Scientist: The target is a protein-tyrosine phosphatase family protein from Streptosporangiales: MGSPSPPSSITAGNGTLSTYRRPRLKALPGLRDSGVTHVVTLLSQQEGARQLGSAVKAAGLEWTWIPLPNAGPPSPEHDHHLGASLMQLAGILRDGGHILLHCSAGIHRTGMFTYALLRFTGMTAADATSSLQQVSADFLANVGDDRLTWANRLYATWRG

The starting design is a 91-residue minibinder: SLKEKEAFIASFSEEEKAKRFKEMMELFNEMAKEDPELKEKFLSFSPEERRKAMINMMTIYLQDKKNGYEPSLEDFEDIAELGLYGAQLPD

What does the site look like?

Colleague: One target loop carries R21, R22 and R24, followed by L25 and K26. Another carries Q46, E47 and G48, leading into a helix with Q51, L52, S54 and A55. A third holds S104 and A105. All structures and binding outcomes here are computed, not measured. Each trial edits the best design so far, called the parent.

Scientist: Describe the change in predicted affinity resulting from E34→Q and E81→P.

Colleague: Predicted affinity falls. Neither the start nor this variant docks convincingly, so contacts cannot explain it. Proline may disrupt binder helix 5, but its effect is inseparable from the edit at 34 in helix 2.

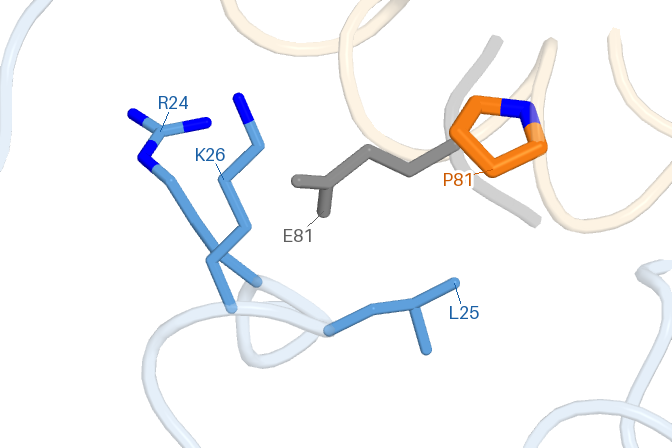
E81→P near target R24, L25 and K26, with the old side chain gray, the new one orange and target residues blue. These views use one predicted model apiece and draw its polar contacts as dashes; the discussion ignores those that don't recur across predictions.

Scientist: If E74→Q and D78→Y were made, would binding suffer?

Colleague: No, predicted binding improves greatly, and this becomes the parent. With these helix 5 edits, the binder settles into a defined position. Y78 rests against target R22 and hydrogen-bonds to the backbone of target E47, while Q74 grazes target R21. The ring may suit arginine's long side chain, though neither edit is isolated.

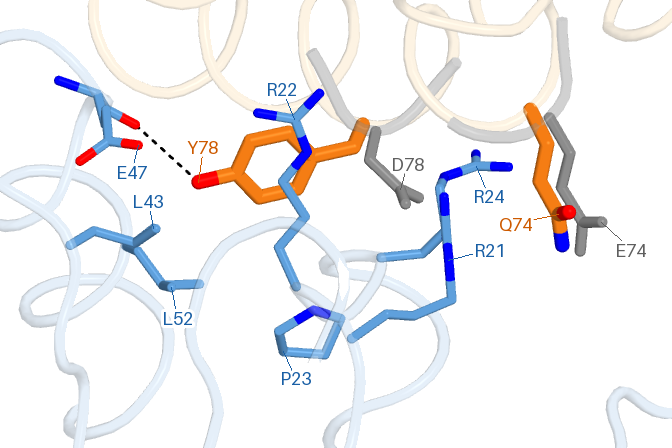
D78→Y and E74→Q with target R21, R22, R24 and E47.

Scientist: What is the expected affinity change for K5→Q with I60→A?

Colleague: A large decrease. I60 in helix 4 lies against target E47 and G48, whereas alanine hardly reaches that loop. Position 5 in helix 1 loses a faint contact with target Q51. Binder Y78 gains packing on target R21 and R24, but binder D75 loses its salt bridge to target R22. The missing bulk at 60 is a plausible cause.

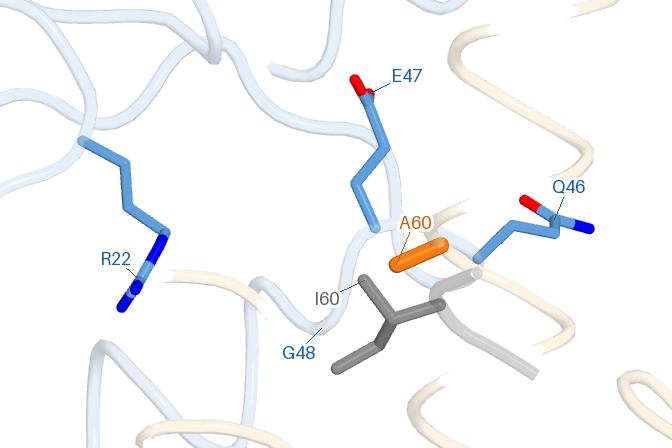
I60→A beside target Q46, E47 and G48.

Scientist: How does predicted affinity respond to K5→A alone?

Colleague: It rises, and the edit is carried forward. K5 only brushes target Q51, and alanine makes no lasting contact, so the interface offers no clear explanation. That the lysine is dispensable does cast more suspicion on I60→A in the previous trial.

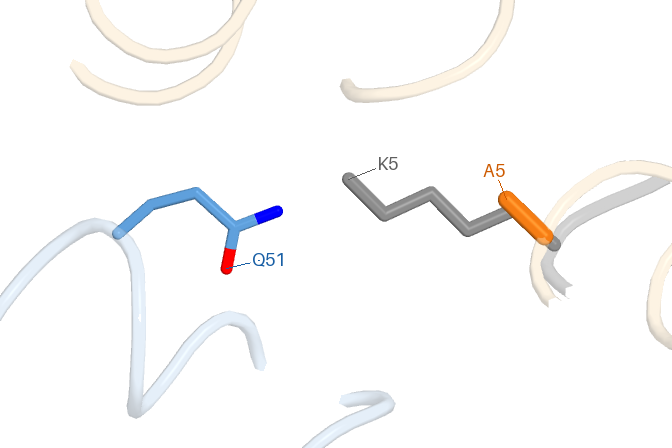
K5→A with target Q51.

Scientist: Would binding suffer with Y78→Q and E81→H?

Colleague: Yes, predicted binding suffers badly, and no reliable binding mode remains. In the parent, Y78 covers target R22 and P23, while E81, a turn along helix 5, sits against target R24 and L25 and hydrogen-bonds to the L25 backbone. Changing both probably undoes the grip on that segment.

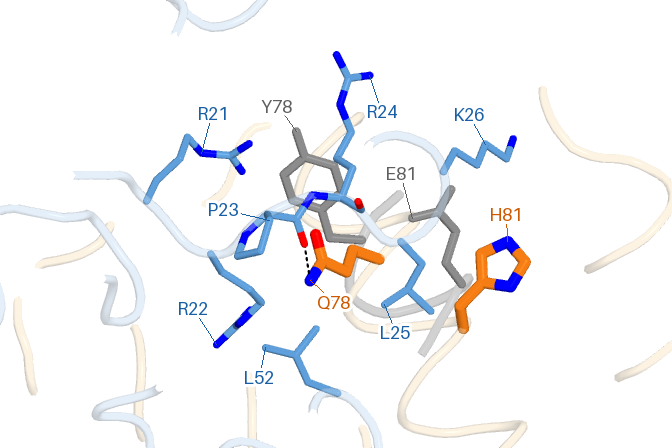
Y78→Q and E81→H along target R21 through K26.

Scientist: What affinity change is expected for D35→N with N67→E?

Colleague: A decrease. Binder loop residue D35 skims target R24 and K26, and asparagine keeps only the K26 contact. In helix 4, N67 hydrogen-bonds to target E47, but glutamate stays out of contact, perhaps through charge repulsion. Binder Y69 and E81 also lose packing on target A105 and R24, respectively.

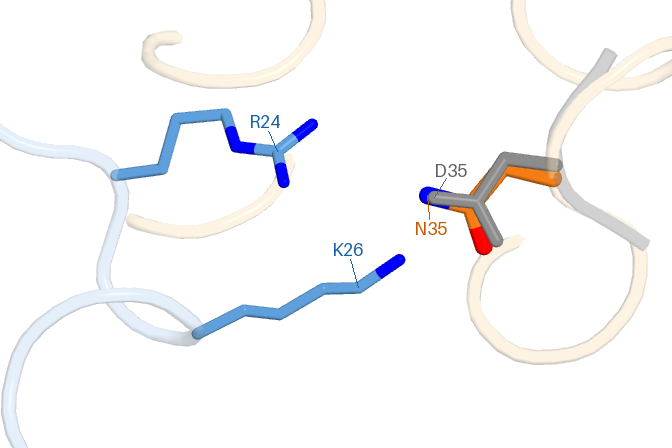
D35→N near target R24 and K26.

Scientist: Describe the predicted effect of E81→Y and Y85→Q.

Colleague: Predicted affinity falls sharply, and the binder's placement becomes uncertain. The edits replace the glutamate bonded to target L25's backbone and a helix 5 ring that spans target L25, S54 and A55 and hydrogen-bonds to S54. Either loss could be responsible.

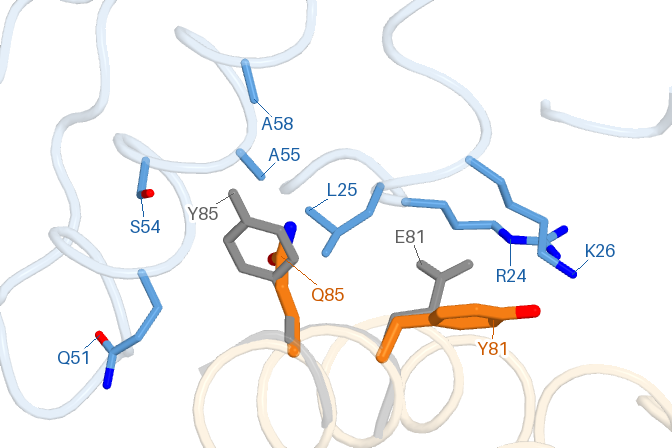
Y85→Q and E81→Y, overlaid on the parent's pose, with target R24, L25, S54 and A55.

Scientist: If Y69→Q and L82→H were made, would binding suffer?

Colleague: Yes, severely in the prediction, which finds no convincing complex. The parent's loop residue Y69 contacts target R22 and A105, and its L82 in helix 5 nestles among target L25, G48, Q51 and L52. Polar histidine may fit poorly between those leucines, but this trial cannot separate the edits.

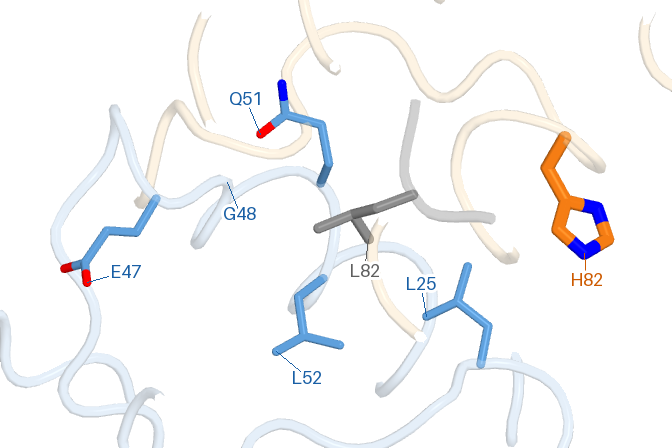
L82→H, overlaid on the parent's pose, among target L25, G48, Q51 and L52.

Scientist: What is the expected affinity change for the D64→L variant?

Colleague: A large decrease. D64 in helix 4 forms a salt bridge with target R22, despite sitting near the like charge of target E47. Leucine loses the bridge and only grazes E47. Binder Q63 and N67 lose contacts with E47 too, and Y69 comes off target A105. The acid seems to hold this region in place.

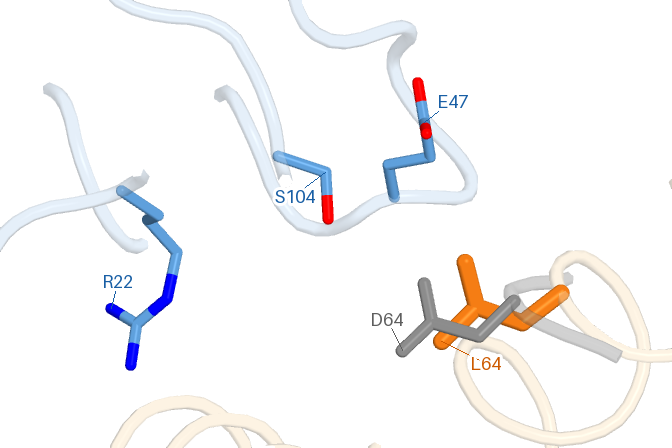
D64→L with target R22, E47 and S104.

Scientist: Describe the change in predicted affinity from Y69→E.

Colleague: Predicted affinity holds about steady, so the parent stays. Packing against target R22 and A105 gives way to a hydrogen bond with target S104, apparently an even trade. This tolerance points toward L82→H as the likelier problem in the earlier pair.

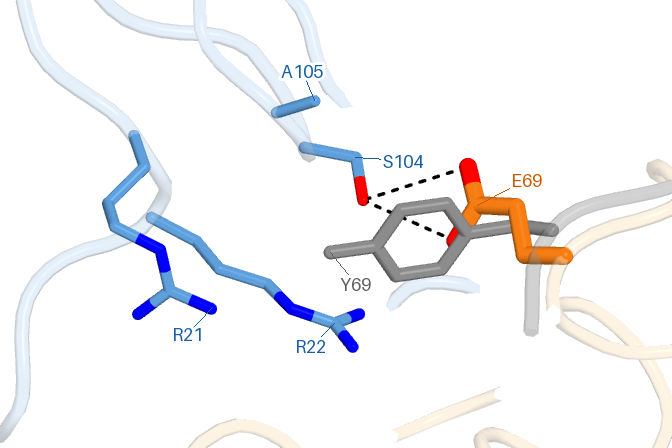
Y69→E near target R22, S104 and A105.

Scientist: Would D64→E with Y78→S hurt binding?

Colleague: No, predicted binding improves, and both edits enter the parent. E64 keeps the bridge to target R22 and remains near target E47, but now packs against E47 and hydrogen-bonds to target S104, plausibly through its extra reach. S78 gives up target P23 but still contacts R22, adding a hydrogen bond to it. Binder Y85 gains a bond to target A55's backbone, while binder N67 and D75 lose their links to E47 and R22, respectively. Neither edit can take sole credit.

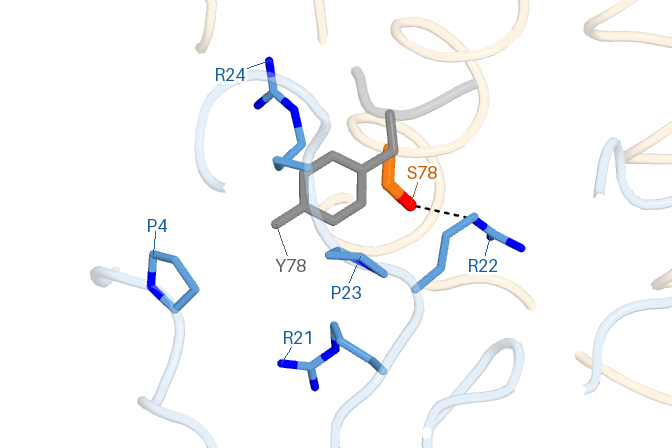
Y78→S beside target R21, R22, P23 and R24.

Scientist: What affinity change is expected for E64→R with Y69→F?

Colleague: A large decrease. R64 still bonds to target S104, but loses the bridge to target R22 and approaches positively charged target R109. Y69 lies against target S104 and A105 in this parent, whereas F69 merely brushes target H108. Helix 5 also loses contacts with target R21, R24 and A55. The charge reversal is the likelier cause, given what leucine does at 64.

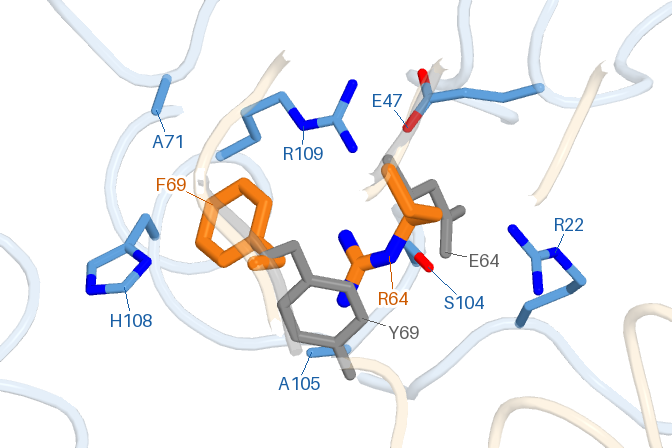
E64→R and Y69→F with target R22, S104, H108 and R109.

Scientist: What happens to predicted affinity with Q74→N and E77→D?

Colleague: It holds roughly steady, and the parent is retained. Position 74 trades packing on target R21 for a backbone hydrogen bond with it. D77 keeps glutamate's packing and salt bridge with target R24 and adds a bridge to R21. Binder S78 also bonds to R21, but D75 loses its bridge there and Y85 its bond to target A55. The gains and losses appear to cancel.

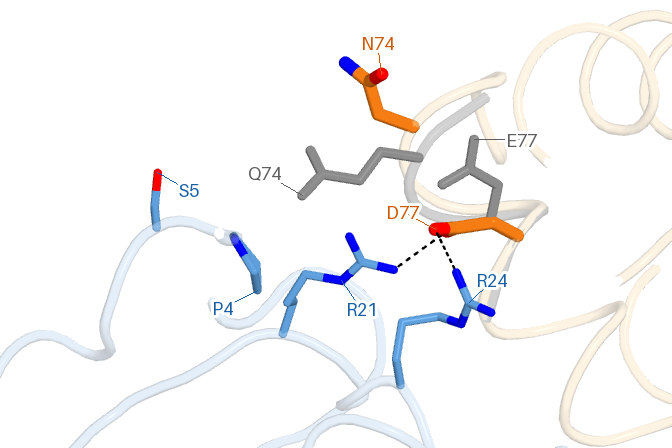
E77→D and Q74→N near target R21 and R24.

Scientist: If I60→K and E64→D were made, would binding suffer?

Colleague: Yes, predicted binding drops steeply, with no dependable docking. Lysine puts a charge where isoleucine covers target E47 and G48, and aspartate shortens the side chain that reaches target S104. Earlier parents dock with D64, so I60→K is the stronger suspect.

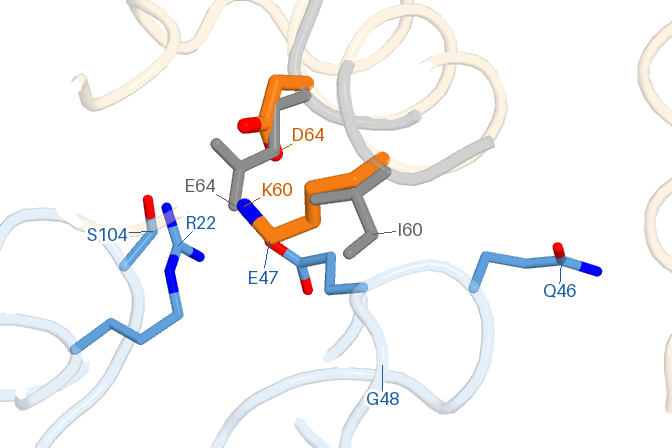
E64→D and I60→K, overlaid on the parent's pose, with target R22, E47, G48 and S104.

Scientist: What is the expected affinity change for the S78→D variant?

Colleague: A large decrease. Serine touches and hydrogen-bonds to target R22, while aspartate instead forms salt bridges with target R21 and R24. Binder L89 gains contact with target S54, but Y85 loses its hydrogen bond there, and binder E64 and I79 lose packing on target E47 and R22, respectively. The new bridges may pull the helix out of its better fit.

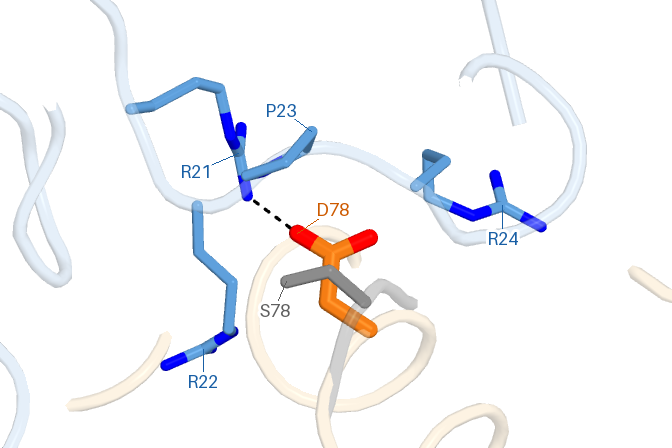
S78→D among target R21, R22 and R24.

Scientist: Describe the predicted effect of F8→W and E81→Y.

Colleague: Predicted affinity falls. Either ring at 8, in helix 1, rests on target Q46. E81 packs against target R24 and L25, bridges to R24 and bonds to the backbone of target L25 and K26, whereas tyrosine engages only K26. Binder D35 switches its bridge from R24 to K26, joined by binder E37, and S78 loses its bond to target R22. Tyrosine probably cannot match a carboxylate that serves both arginine and backbone, though F8→W may contribute.

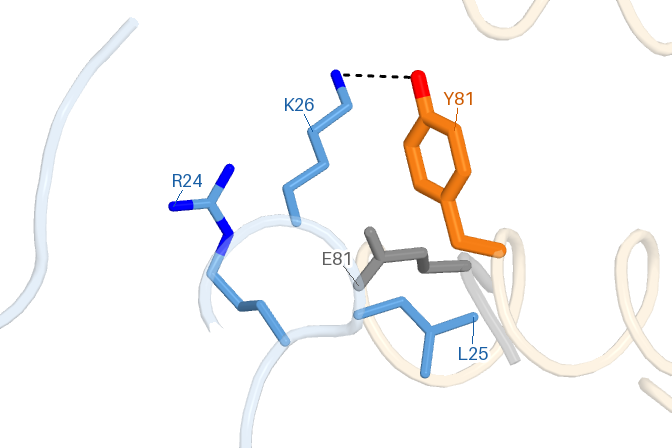
E81→Y beside target R24, L25 and K26.

Scientist: Would binding suffer with S78→K and L82→I?

Colleague: Yes, it is predicted to weaken. K78 stretches along target R22 through R24 and bonds to the R22 backbone, but brings positive charge near target R21. I82 keeps leucine's partners and adds R22. Binder E64, E77 and I79 all lose packing. Repulsion at 78 or altered branching at 82 could be shifting the fit.

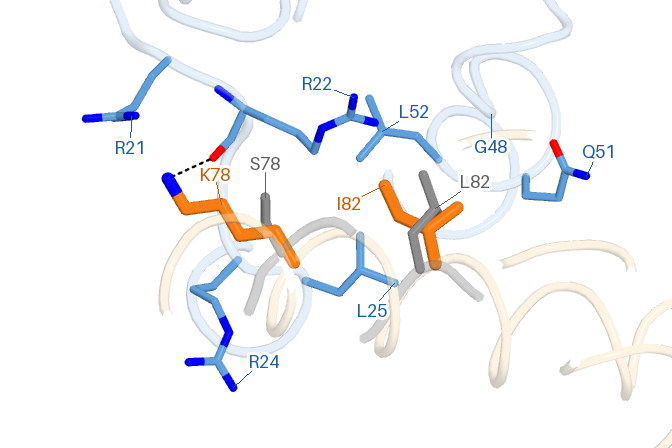
L82→I and S78→K with target R21, R22, L25 and L52.

Scientist: What affinity change is expected for Y69→M?

Colleague: None to speak of, so the parent keeps tyrosine. Methionine stays against target S104 but gives up A105. Together with the glutamate result, this suggests that the position does not need a ring.

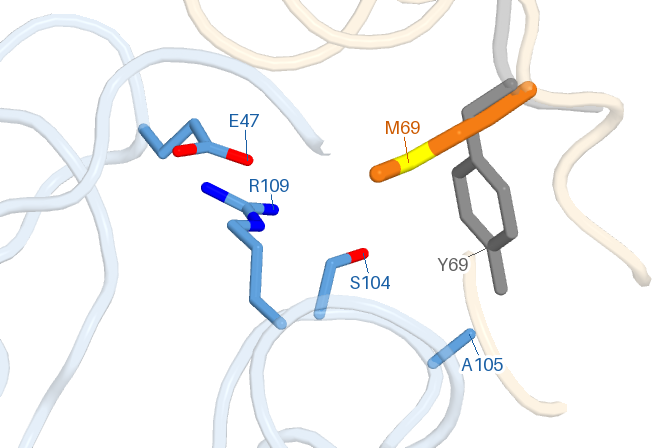
Y69→M near target S104 and A105.

Scientist: Which design comes out best overall?

Colleague: The one carrying K5→A, D64→E, E74→Q and D78→S, with position 78 passing through tyrosine. Its interface is confidently modelled, and its predicted binding is far better than the start's. Its sequence is: SLKEAEAFIASFSEEEKAKRFKEMMELFNEMAKEDPELKEKFLSFSPEERRKAMINMMTIYLQEKKNGYEPSLQDFESIAELGLYGAQLPD

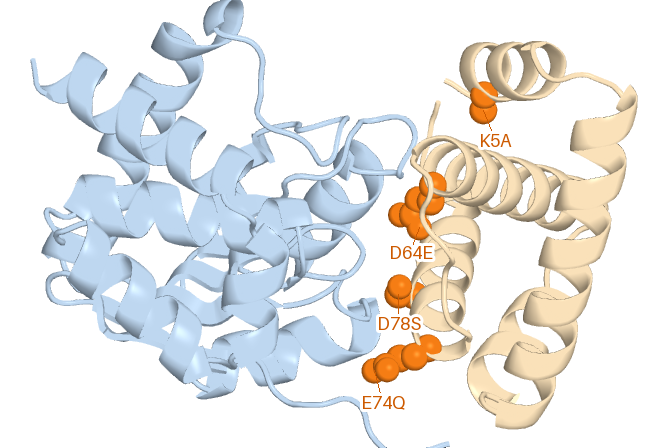
The whole final complex, with the target pale blue, the binder pale orange and side chains that differ from the start as orange spheres.

Scientist: What does this target want from a binder?

Colleague: The predictions favor an interface carried by binder helices 4 and 5, combining hydrophobic packing with well-placed acids. For packing, they favor isoleucine at 60 against target E47 and G48, leucine at 82 between target L25 and L52, and tyrosine at 85 across target L25, S54 and A55, although that evidence comes from paired edits.

They favor an acid at 64 for target R22, with glutamate also reaching target S104, and glutamate at 81 for target R24 and the adjoining backbone. Position 78 does best with an uncharged residue that engages R22, such as serine alongside E64. Alanine is preferred to lysine at 5. Position 69 accepts glutamate or methionine, and 74 and 77 tolerate a shorter amide and acid.

The predictions argue against removing or reversing the charge at 64, shrinking or charging 60, replacing E81, or making 82 and 85 more polar. They also disfavor aspartate, and possibly lysine, at 78. Even beside this target's arginines, a new salt bridge may not repay the packing it displaces.